User: The target is lipoate--protein ligase from unclassified Candidatus Bathyarchaeota.

Target sequence: MIGTSELKAQGGKLIRVECDVHERSNVVMRLIITGDFFLHPEEAIEELEGSLLMLRAEPEILTSHIQSFFAKEYTLVGAKPEDFVNAILNAISDAKAGKQ

Starting nanobody, numbered sequentially along the chain: QVQLVESGGGLVQAGDSLRLSCAASGRISSDGAAGWFRQALGKEREFVAVISGDGDDTYYTDSVKGRFTISRDNAKNTVYLQMNSLKPEDTAVYYCARASELLGGRAFREEYYDYWGQGTQVTVSS

Folding the sequences together gives this model.
């Protein structure tokens, strides 16, 4: 099940999320985050994306992992960690609403 | 087709300033990230600075932070790099780069940029 979101946080920049949630297992199979923000070091965005794969697509589980990622030492410009939580959960909700 | 043209390079002495300009000669399909990279003789090309599409957010490599300022004028489709307090280690060919897509955390990696200038030489003598 494919879901997408586009979020423009107040005081922040555009965040886009595309996800694929496996219907029967309810796990995140793919997640790509883009947008007009900066996240350093250069490998950090792929670490965030990868940390969410094969998790159950549940708001509490995903939020906890996203918050744990941002508790590490990173530099984020143009967005806040909660913006990523909201954008990712919106994409997951979109995937579950679009039954194909 | 988009072409990027850098200008403003040259030979200067340590402590001097230079301003680089990067004008696009065609239309870029989106207001994606824009950046400056540099390549010193015998070294790999490295990230210098990036700016968001709206120009409000920037990020710099540590060695230039506080000395260099990236800016853009979207009405003129031009990106700038103001280089103050230049040092001999800033000697390099400077390249501007533009993306057709939003890069997010991928803006520091040269392989994600679609359009490149020819480069402009900056030489800083002691």
């Amino acid at each position: 099940m494919i879901g997408t979101s586009e979020l423009k946080a107040q005081g922040g920049k555009l965040i886009r999320v595309e996800c694929d949630v496996h219907e029967r297992s309810n796990v995140v199979m793919r997640l790509i985050i883009t947008g007009d923000f900066f996240l350093h070091p250069e490998e950090a965005i792929e670490e965030l994306e990868g940390s969410l794969l094969m998790l159950r697509a549940e708001p509490e589980i995903l939020t906890s992992h996203i918050q744990s990622f941002f508790a590490k030492e990173y530099t984020l410009v143009g967005a806040k960690p909660e913006d990523f939580v909201n954008a990712i959960l919106n994409a997951i909700s979109d995937a579950k609403a679009g039954k194909q | 087709q988009v072409q990027l043209v850098e200008s403003g390079g040259g030979l200067v002495q340590a402590g001097d300033s230079l301003r680089l300009s990067c004008a696009a000669s065609g239309r870029i399909s989106s207001d994606g990230a824009a950046g400056w990279f540099r390549q010193a003789l015998g070294k790999e090309r490295e990230f210098v600075a990036v700016i968001s599409g709206d120009g409000d957010d920037t990020y710099y490599t540590d060695s230039v932070k506080g000395r260099f300022t990236i800016s853009r004028d979207n009405a003129k489709n031009t990106v700038y790099l103001q280089m103050n307090s230049l040092k001999p280690e800033d000697t390099a060919v400077y390249y501007c780069a533009r993306a057709s897509e939003l890069l997010g955390g991928r803006a520091f990696r040269e392989e994600y940029y679609d359009y490149w200038g020819q480069g402009t030489q900056v030489t800083v003598s002691s």

Expert: Every structure and outcome here comes from a computer prediction of the interface, not from a lab measurement.

User: L102P with Y112F: good idea or bad idea for binding?

Expert: Neither, really. Predicted binding holds steady, so the starting design remains the incumbent. In CDR3, L102 rests against the target's L14, G35 and D36, and the shorter proline keeps only the last two. Y112 just grazes target E46, while phenylalanine makes no lasting contact. Binder D57 picks up target F38 and binder G53 loses a backbone hydrogen bond to target D36, so small gains and losses may cancel.

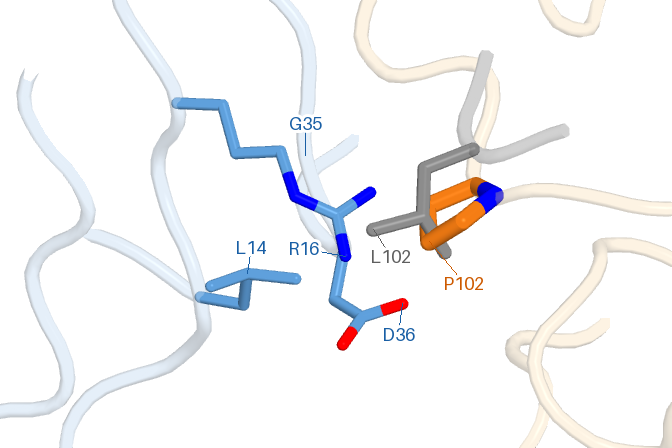
L102P near target L14, G35 and D36, with the old side chain gray, the new one orange and target residues blue. Here and below, any dashes link polar atoms that lie close in one sampled model; only those that persist from model to model count as bonds in the text.

User: My colleague thinks the G104L, R109I mutant binds more poorly than the incumbent. Is that true?

Expert: Yes, by the prediction, and by a wide margin. In the incumbent, CDR3's G104 hydrogen-bonds backbone to backbone with target G35, and R109 forms a salt bridge with target E46. The mutant has no reliable docked structure. Leucine may crowd the close backbone approach, and isoleucine cannot pair with an acid, so either could be responsible.

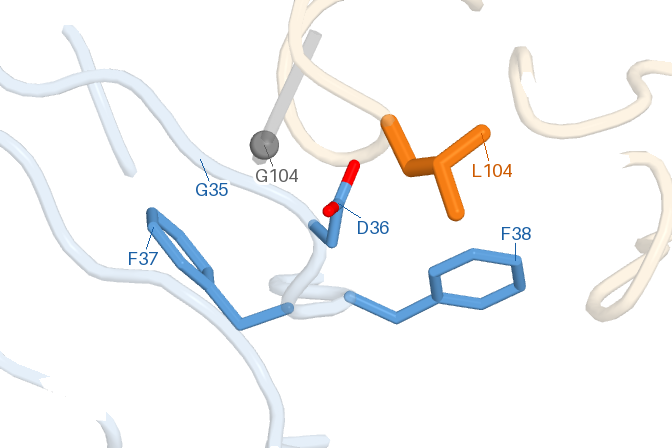
G104L beside target G35, D36, F37 and F38.

User: What does D57Y with T58S do to affinity?

Expert: It reduces predicted affinity sharply. CDR2's D57 forms a salt bridge with target K13 and lies against V77, while T58 only brushes the target's F38 and V77. Trading that charge for a bulky ring is the likelier problem, though the mutant cannot be placed with confidence and T58S may contribute.

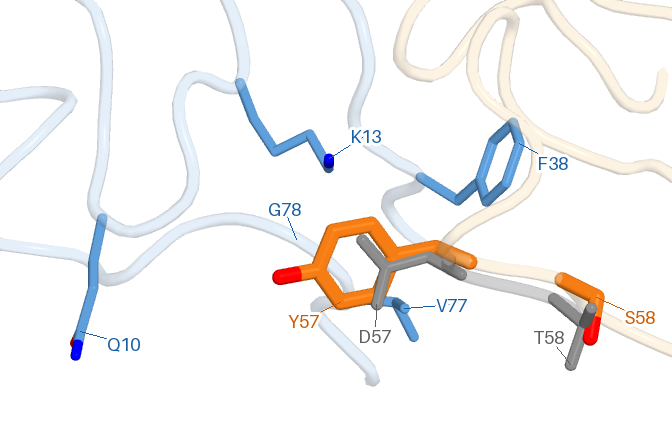
D57Y and T58S near target K13, F38 and V77.

User: Give me a call on V50L with G104V: keep, cut, or indifferent?

Expert: Cut; modelled binding worsens greatly. CDR2's V50 sits against target F38, and leucine stays hydrophobic but needs more room. Valine puts a branched side chain where glycine pairs with target G35. Both could cause crowding, but no dependable binding mode emerges to show it.

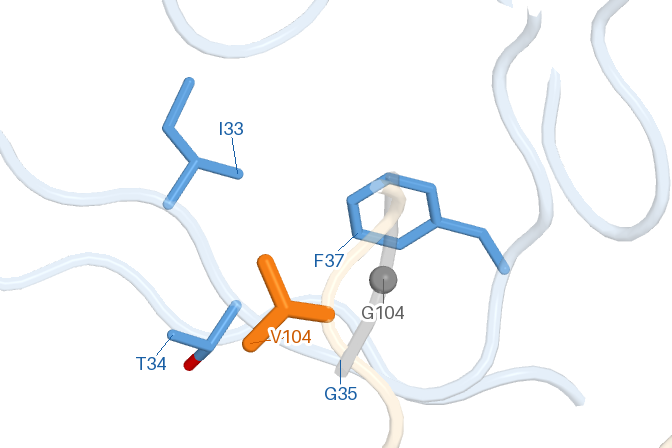
G104V beside target I33, T34, G35 and F37.

User: After L103M and G104Y, does the binder bind more or less avidly?

Expert: Far less avidly, the prediction suggests, and its placement is uncertain. Binder L103 hardly meets target G35, so methionine there seems the milder mutation. I suspect the tyrosine, which brings a large ring to the spot where the two backbones meet.

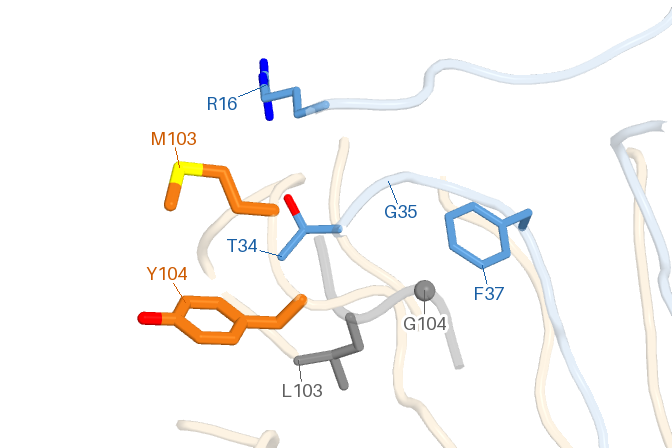
G104Y and L103M laid onto the incumbent's pose, near target R16, T34 and G35.

User: Does S52R with G104E make this a weaker binder?

Expert: Yes, a much weaker one in the prediction, with no convincing docking. CDR2's small S52 lies against target F38, where arginine may not fit. Glutamate at 104 adds both bulk and a negative charge near target D36, which could disrupt the backbone pairing with G35.

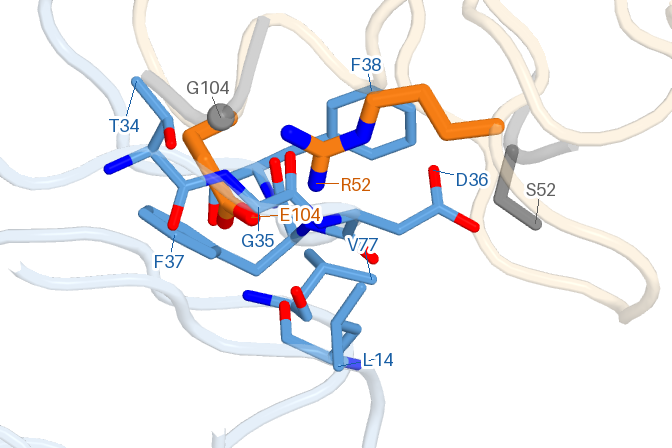
G104E and S52R laid onto the incumbent's pose, near target G35, D36 and F38.

User: G105Y with Y112L: good idea or bad idea?

Expert: Bad idea; predicted binding drops steeply. CDR3's G105 skims the target's F37, L39, E42 and I45. That might look like a pocket to fill, but the mutant finds no settled position, so perhaps a ring has no room there. Losing the faint touch of Y112 on target E46 seems less important.

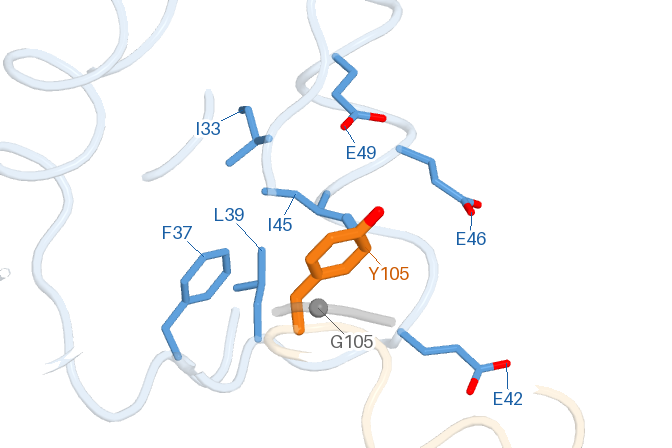
G105Y among target F37, L39, E42 and I45.

User: Is my colleague right that L102I with G104P binds more poorly than the incumbent?

Expert: Yes, it is expected to bind far more poorly, and no trustworthy complex emerges. Isoleucine reshapes the side chain lying on target L14, G35 and D36, but position 102 tolerates proline in an earlier mutant. Proline at 104 is more suspect: it restricts the backbone and lacks an amide hydrogen, which could spoil the pairing with target G35.

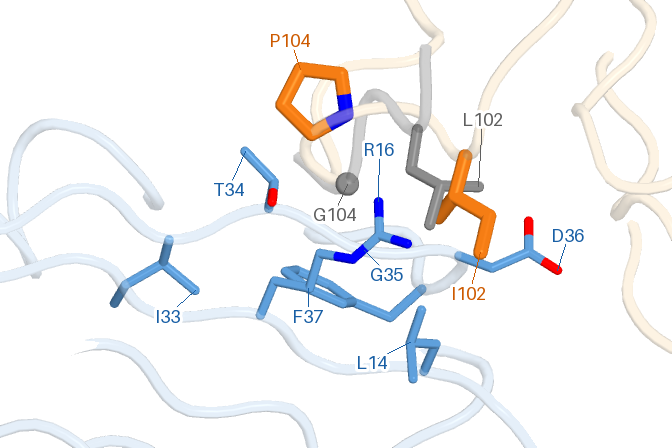
L102I and G104P near target L14, G35 and D36.

User: What do A107D and F108S do to affinity?

Expert: They raise predicted affinity, and this mutant becomes the incumbent. In CDR3, A107 touches only target F38; aspartate keeps that contact and hydrogen-bonds to H40. F108 lies across the target's L39, H40 and E42, whereas serine hydrogen-bonds to E42. Binder G105 also gains a backbone bond with target F37, though binder G53 and Y59 lose their bonds to D36 and H40. Small polar groups seem to suit this histidine and glutamate, but the credit belongs to the pair.

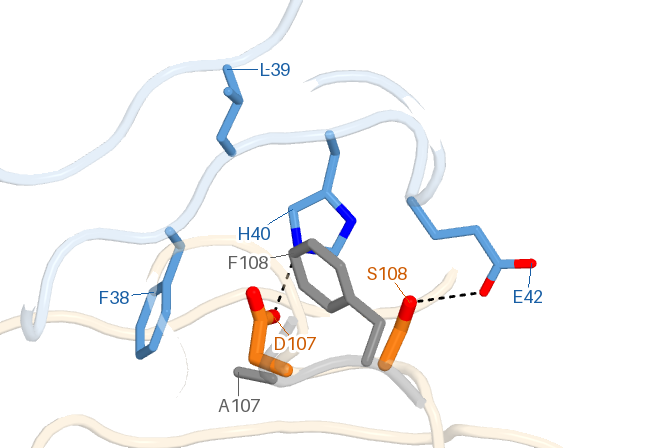
A107D and F108S against target F38, L39, H40 and E42.

User: R106I with D107F: keep, cut, or indifferent?

Expert: Cut; computed binding falls a long way, leaving no credible docking. CDR3's R106 hydrogen-bonds to the backbone of target I33, leans on I45 and forms a salt bridge with E49. Isoleucine could supply only the hydrophobic part. Phenylalanine at 107 also gives up the bond to target H40, so both mutations remove polar anchors.

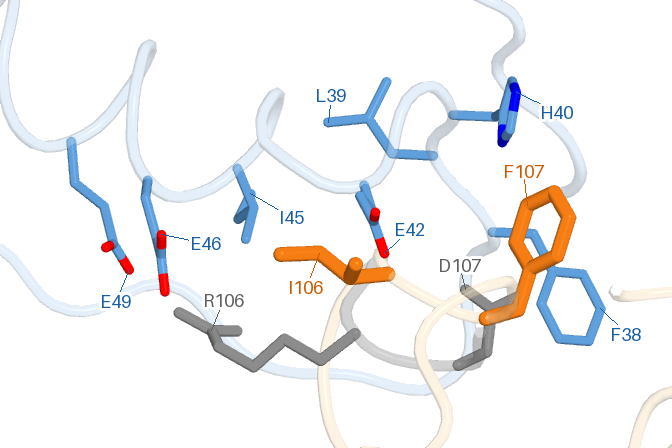
R106I and D107F near target F38, H40, I45 and E49.

User: After G32Y and Y112E, is binding more or less avid?

Expert: More avid, the prediction suggests, so this is the new incumbent. Position 32 in CDR1 has no stable target contact before or after, and 112 loses its slight touch on target E46. Binder R109 gains a hydrogen bond to the backbone of target E42. The mutated residues' own contacts don't explain the gain; an effect on loop shape is possible.

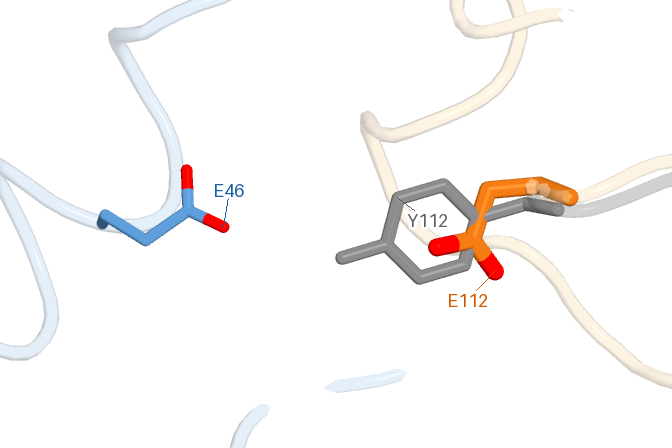
Y112E with target E46.

User: Does D107A with E110P make this a weaker binder?

Expert: Yes, it is predicted to be much weaker. Alanine still touches target F38 but loses the hydrogen bond to H40. Position 110 stays clear of the target, yet proline could bend CDR3, and the incumbent's backbone bond between binder L103 and target G35 disappears. The result fits a useful role for D107 without isolating it.

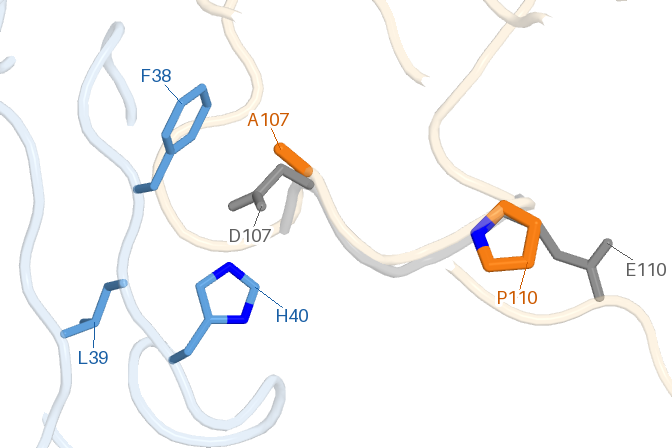
D107A and E110P near target F38, L39 and H40.

User: L102K with L103W: good idea or bad idea?

Expert: Bad idea; expected binding drops heavily, and the binder's position becomes uncertain. In the incumbent both leucines meet target G35, L102 by packing and L103 through its backbone. A charged lysine and a bulky tryptophan may keep this stretch of CDR3 from lying close to the target strand.

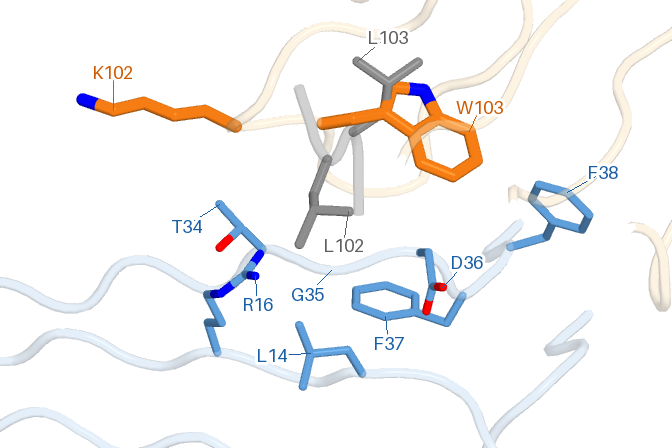
L102K and L103W near target L14, R16, G35 and D36.

User: My colleague thinks G105N with R106Y binds more poorly than the incumbent. True?

Expert: True, far more poorly in the prediction, with no reliable arrangement of the complex. Asparagine adds a side chain where glycine passes close to target F37, L39, E42 and I45. Tyrosine might cover I45, but it cannot replace arginine's salt bridge with target E49. Either could account for the loss.

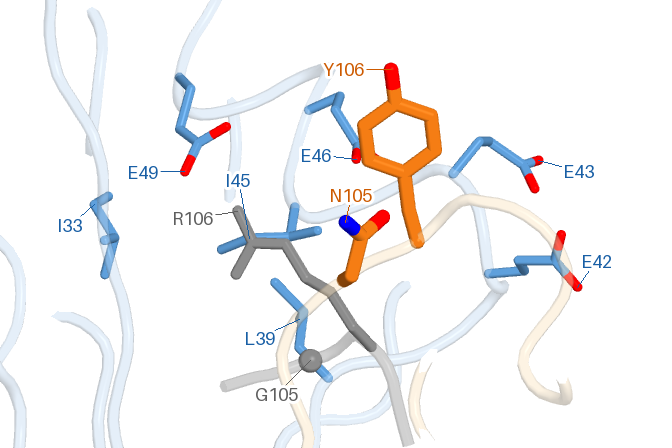
G105N and R106Y laid onto the incumbent's pose, near target I33, I45 and E49.

User: What do A33P and T58I do to affinity?

Expert: They raise it in the prediction, making this mutant the incumbent. CDR1's A33 has no regular contact, but proline reaches target F38, a good partner for its nonpolar ring. Isoleucine at 58, like threonine, only grazes target F38 and V77. Binder L102 regains target L14, while binder S52 leaves F38 and L103 loses its bond to G35. The proline contact is a plausible cause, though neither mutation is tried alone.

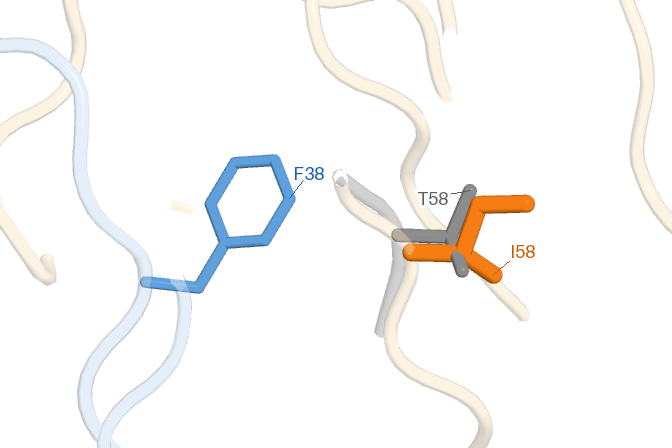
T58I near target F38.

User: Your call on D57N with R109Y: keep, cut, or indifferent?

Expert: Cut; predicted binding worsens, although the binder still docks. N57 trades the salt bridge with target K13 for a hydrogen bond to the D36 backbone. Y109 keeps the bond to target E42's backbone and hydrogen-bonds to E46, but loses arginine's salt bridges to both. Binder D56 now pairs with K13, and binder P33 slips off F38. Neutral hydrogen bonds appear not to make up for the lost charge pairs.

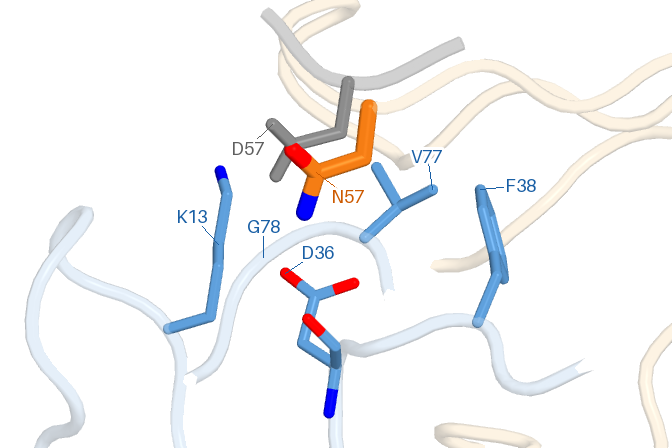
D57N near target K13, D36, F38 and V77.

User: After G104K and D107R, more avid or less?

Expert: Much less avid, as modelled, and without a dependable docking. Lysine puts a long side chain at the backbone pairing with target G35. Arginine reverses the charge and adds bulk where D107 fits against target F38 and H40. Both are plausible causes.

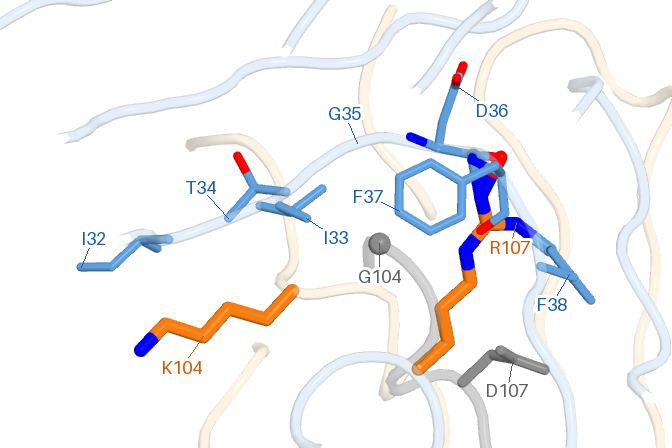
G104K and D107R near target G35, D36, F37 and F38.

User: Does I58L with R106N make this a weaker binder?

Expert: Yes, far weaker by prediction, with no clear placement on the target. Binder I58 makes only glancing contact, so leucine seems a modest change. Asparagine is neutral and probably too short to span target I33, I45 and E49 as R106 does, making it the likelier cause.

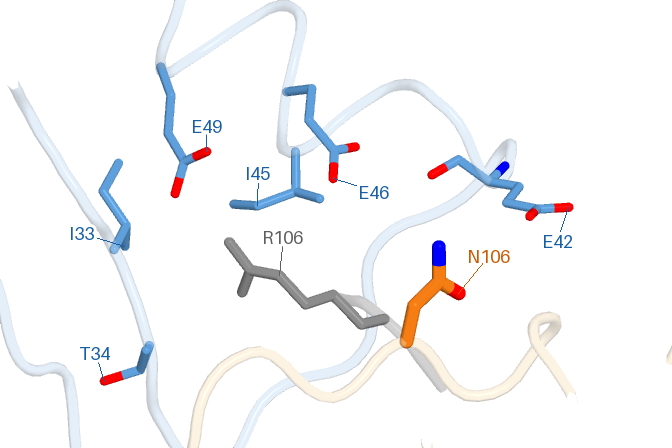
R106N laid onto the incumbent's pose, near target I33, I45 and E49.

User: Which design is best overall, and what does this target want?

Expert: The best carries G32Y, A33P, T58I, A107D, F108S and Y112E. It is predicted to bind far better than the start, with a confidently modelled interface.

Final sequence: QVQLVESGGGLVQAGDSLRLSCAASGRISSDYPAGWFRQALGKEREFVAVISGDGDDIYYTDSVKGRFTISRDNAKNTVYLQMNSLKPEDTAVYYCARASELLGGRDSREEEYDYWGQGTQVTVSS

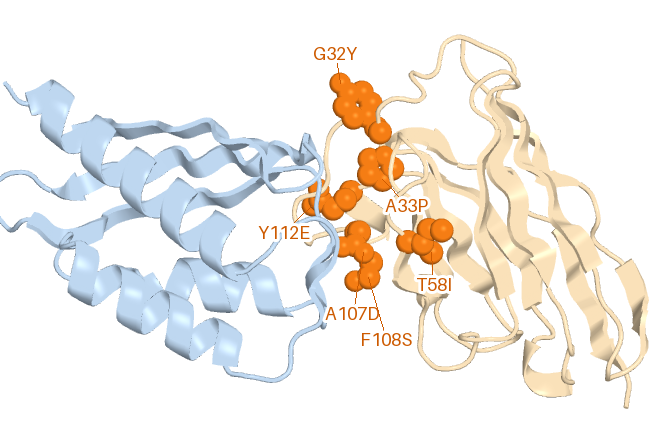
The final complex, with the target pale blue, the binder pale orange and side chains that differ from the start as orange spheres.

The predictions favor a CDR3 that lies backbone to backbone with the target, G104 pairing with target G35 and G105 with F37. Every mutant replacing either glycine fares far worse, though each carries a second mutation.

They also favor matched charges: binder R106 for target E49, R109 for E42 and E46, and D54 and D57 for K13. Target H40 seems to suit a small hydrogen-bonding partner, D107, with binder F47 and Y59 packed alongside. Target F38 takes compact side chains, including binder P33 and V50, while L102 covers target L14.

The changes to avoid, on these predictions, are adding side chains at 104 or 105, crowding the surroundings of target G35 and F38, and removing the charges at binder positions 57, 106, 107 and 109.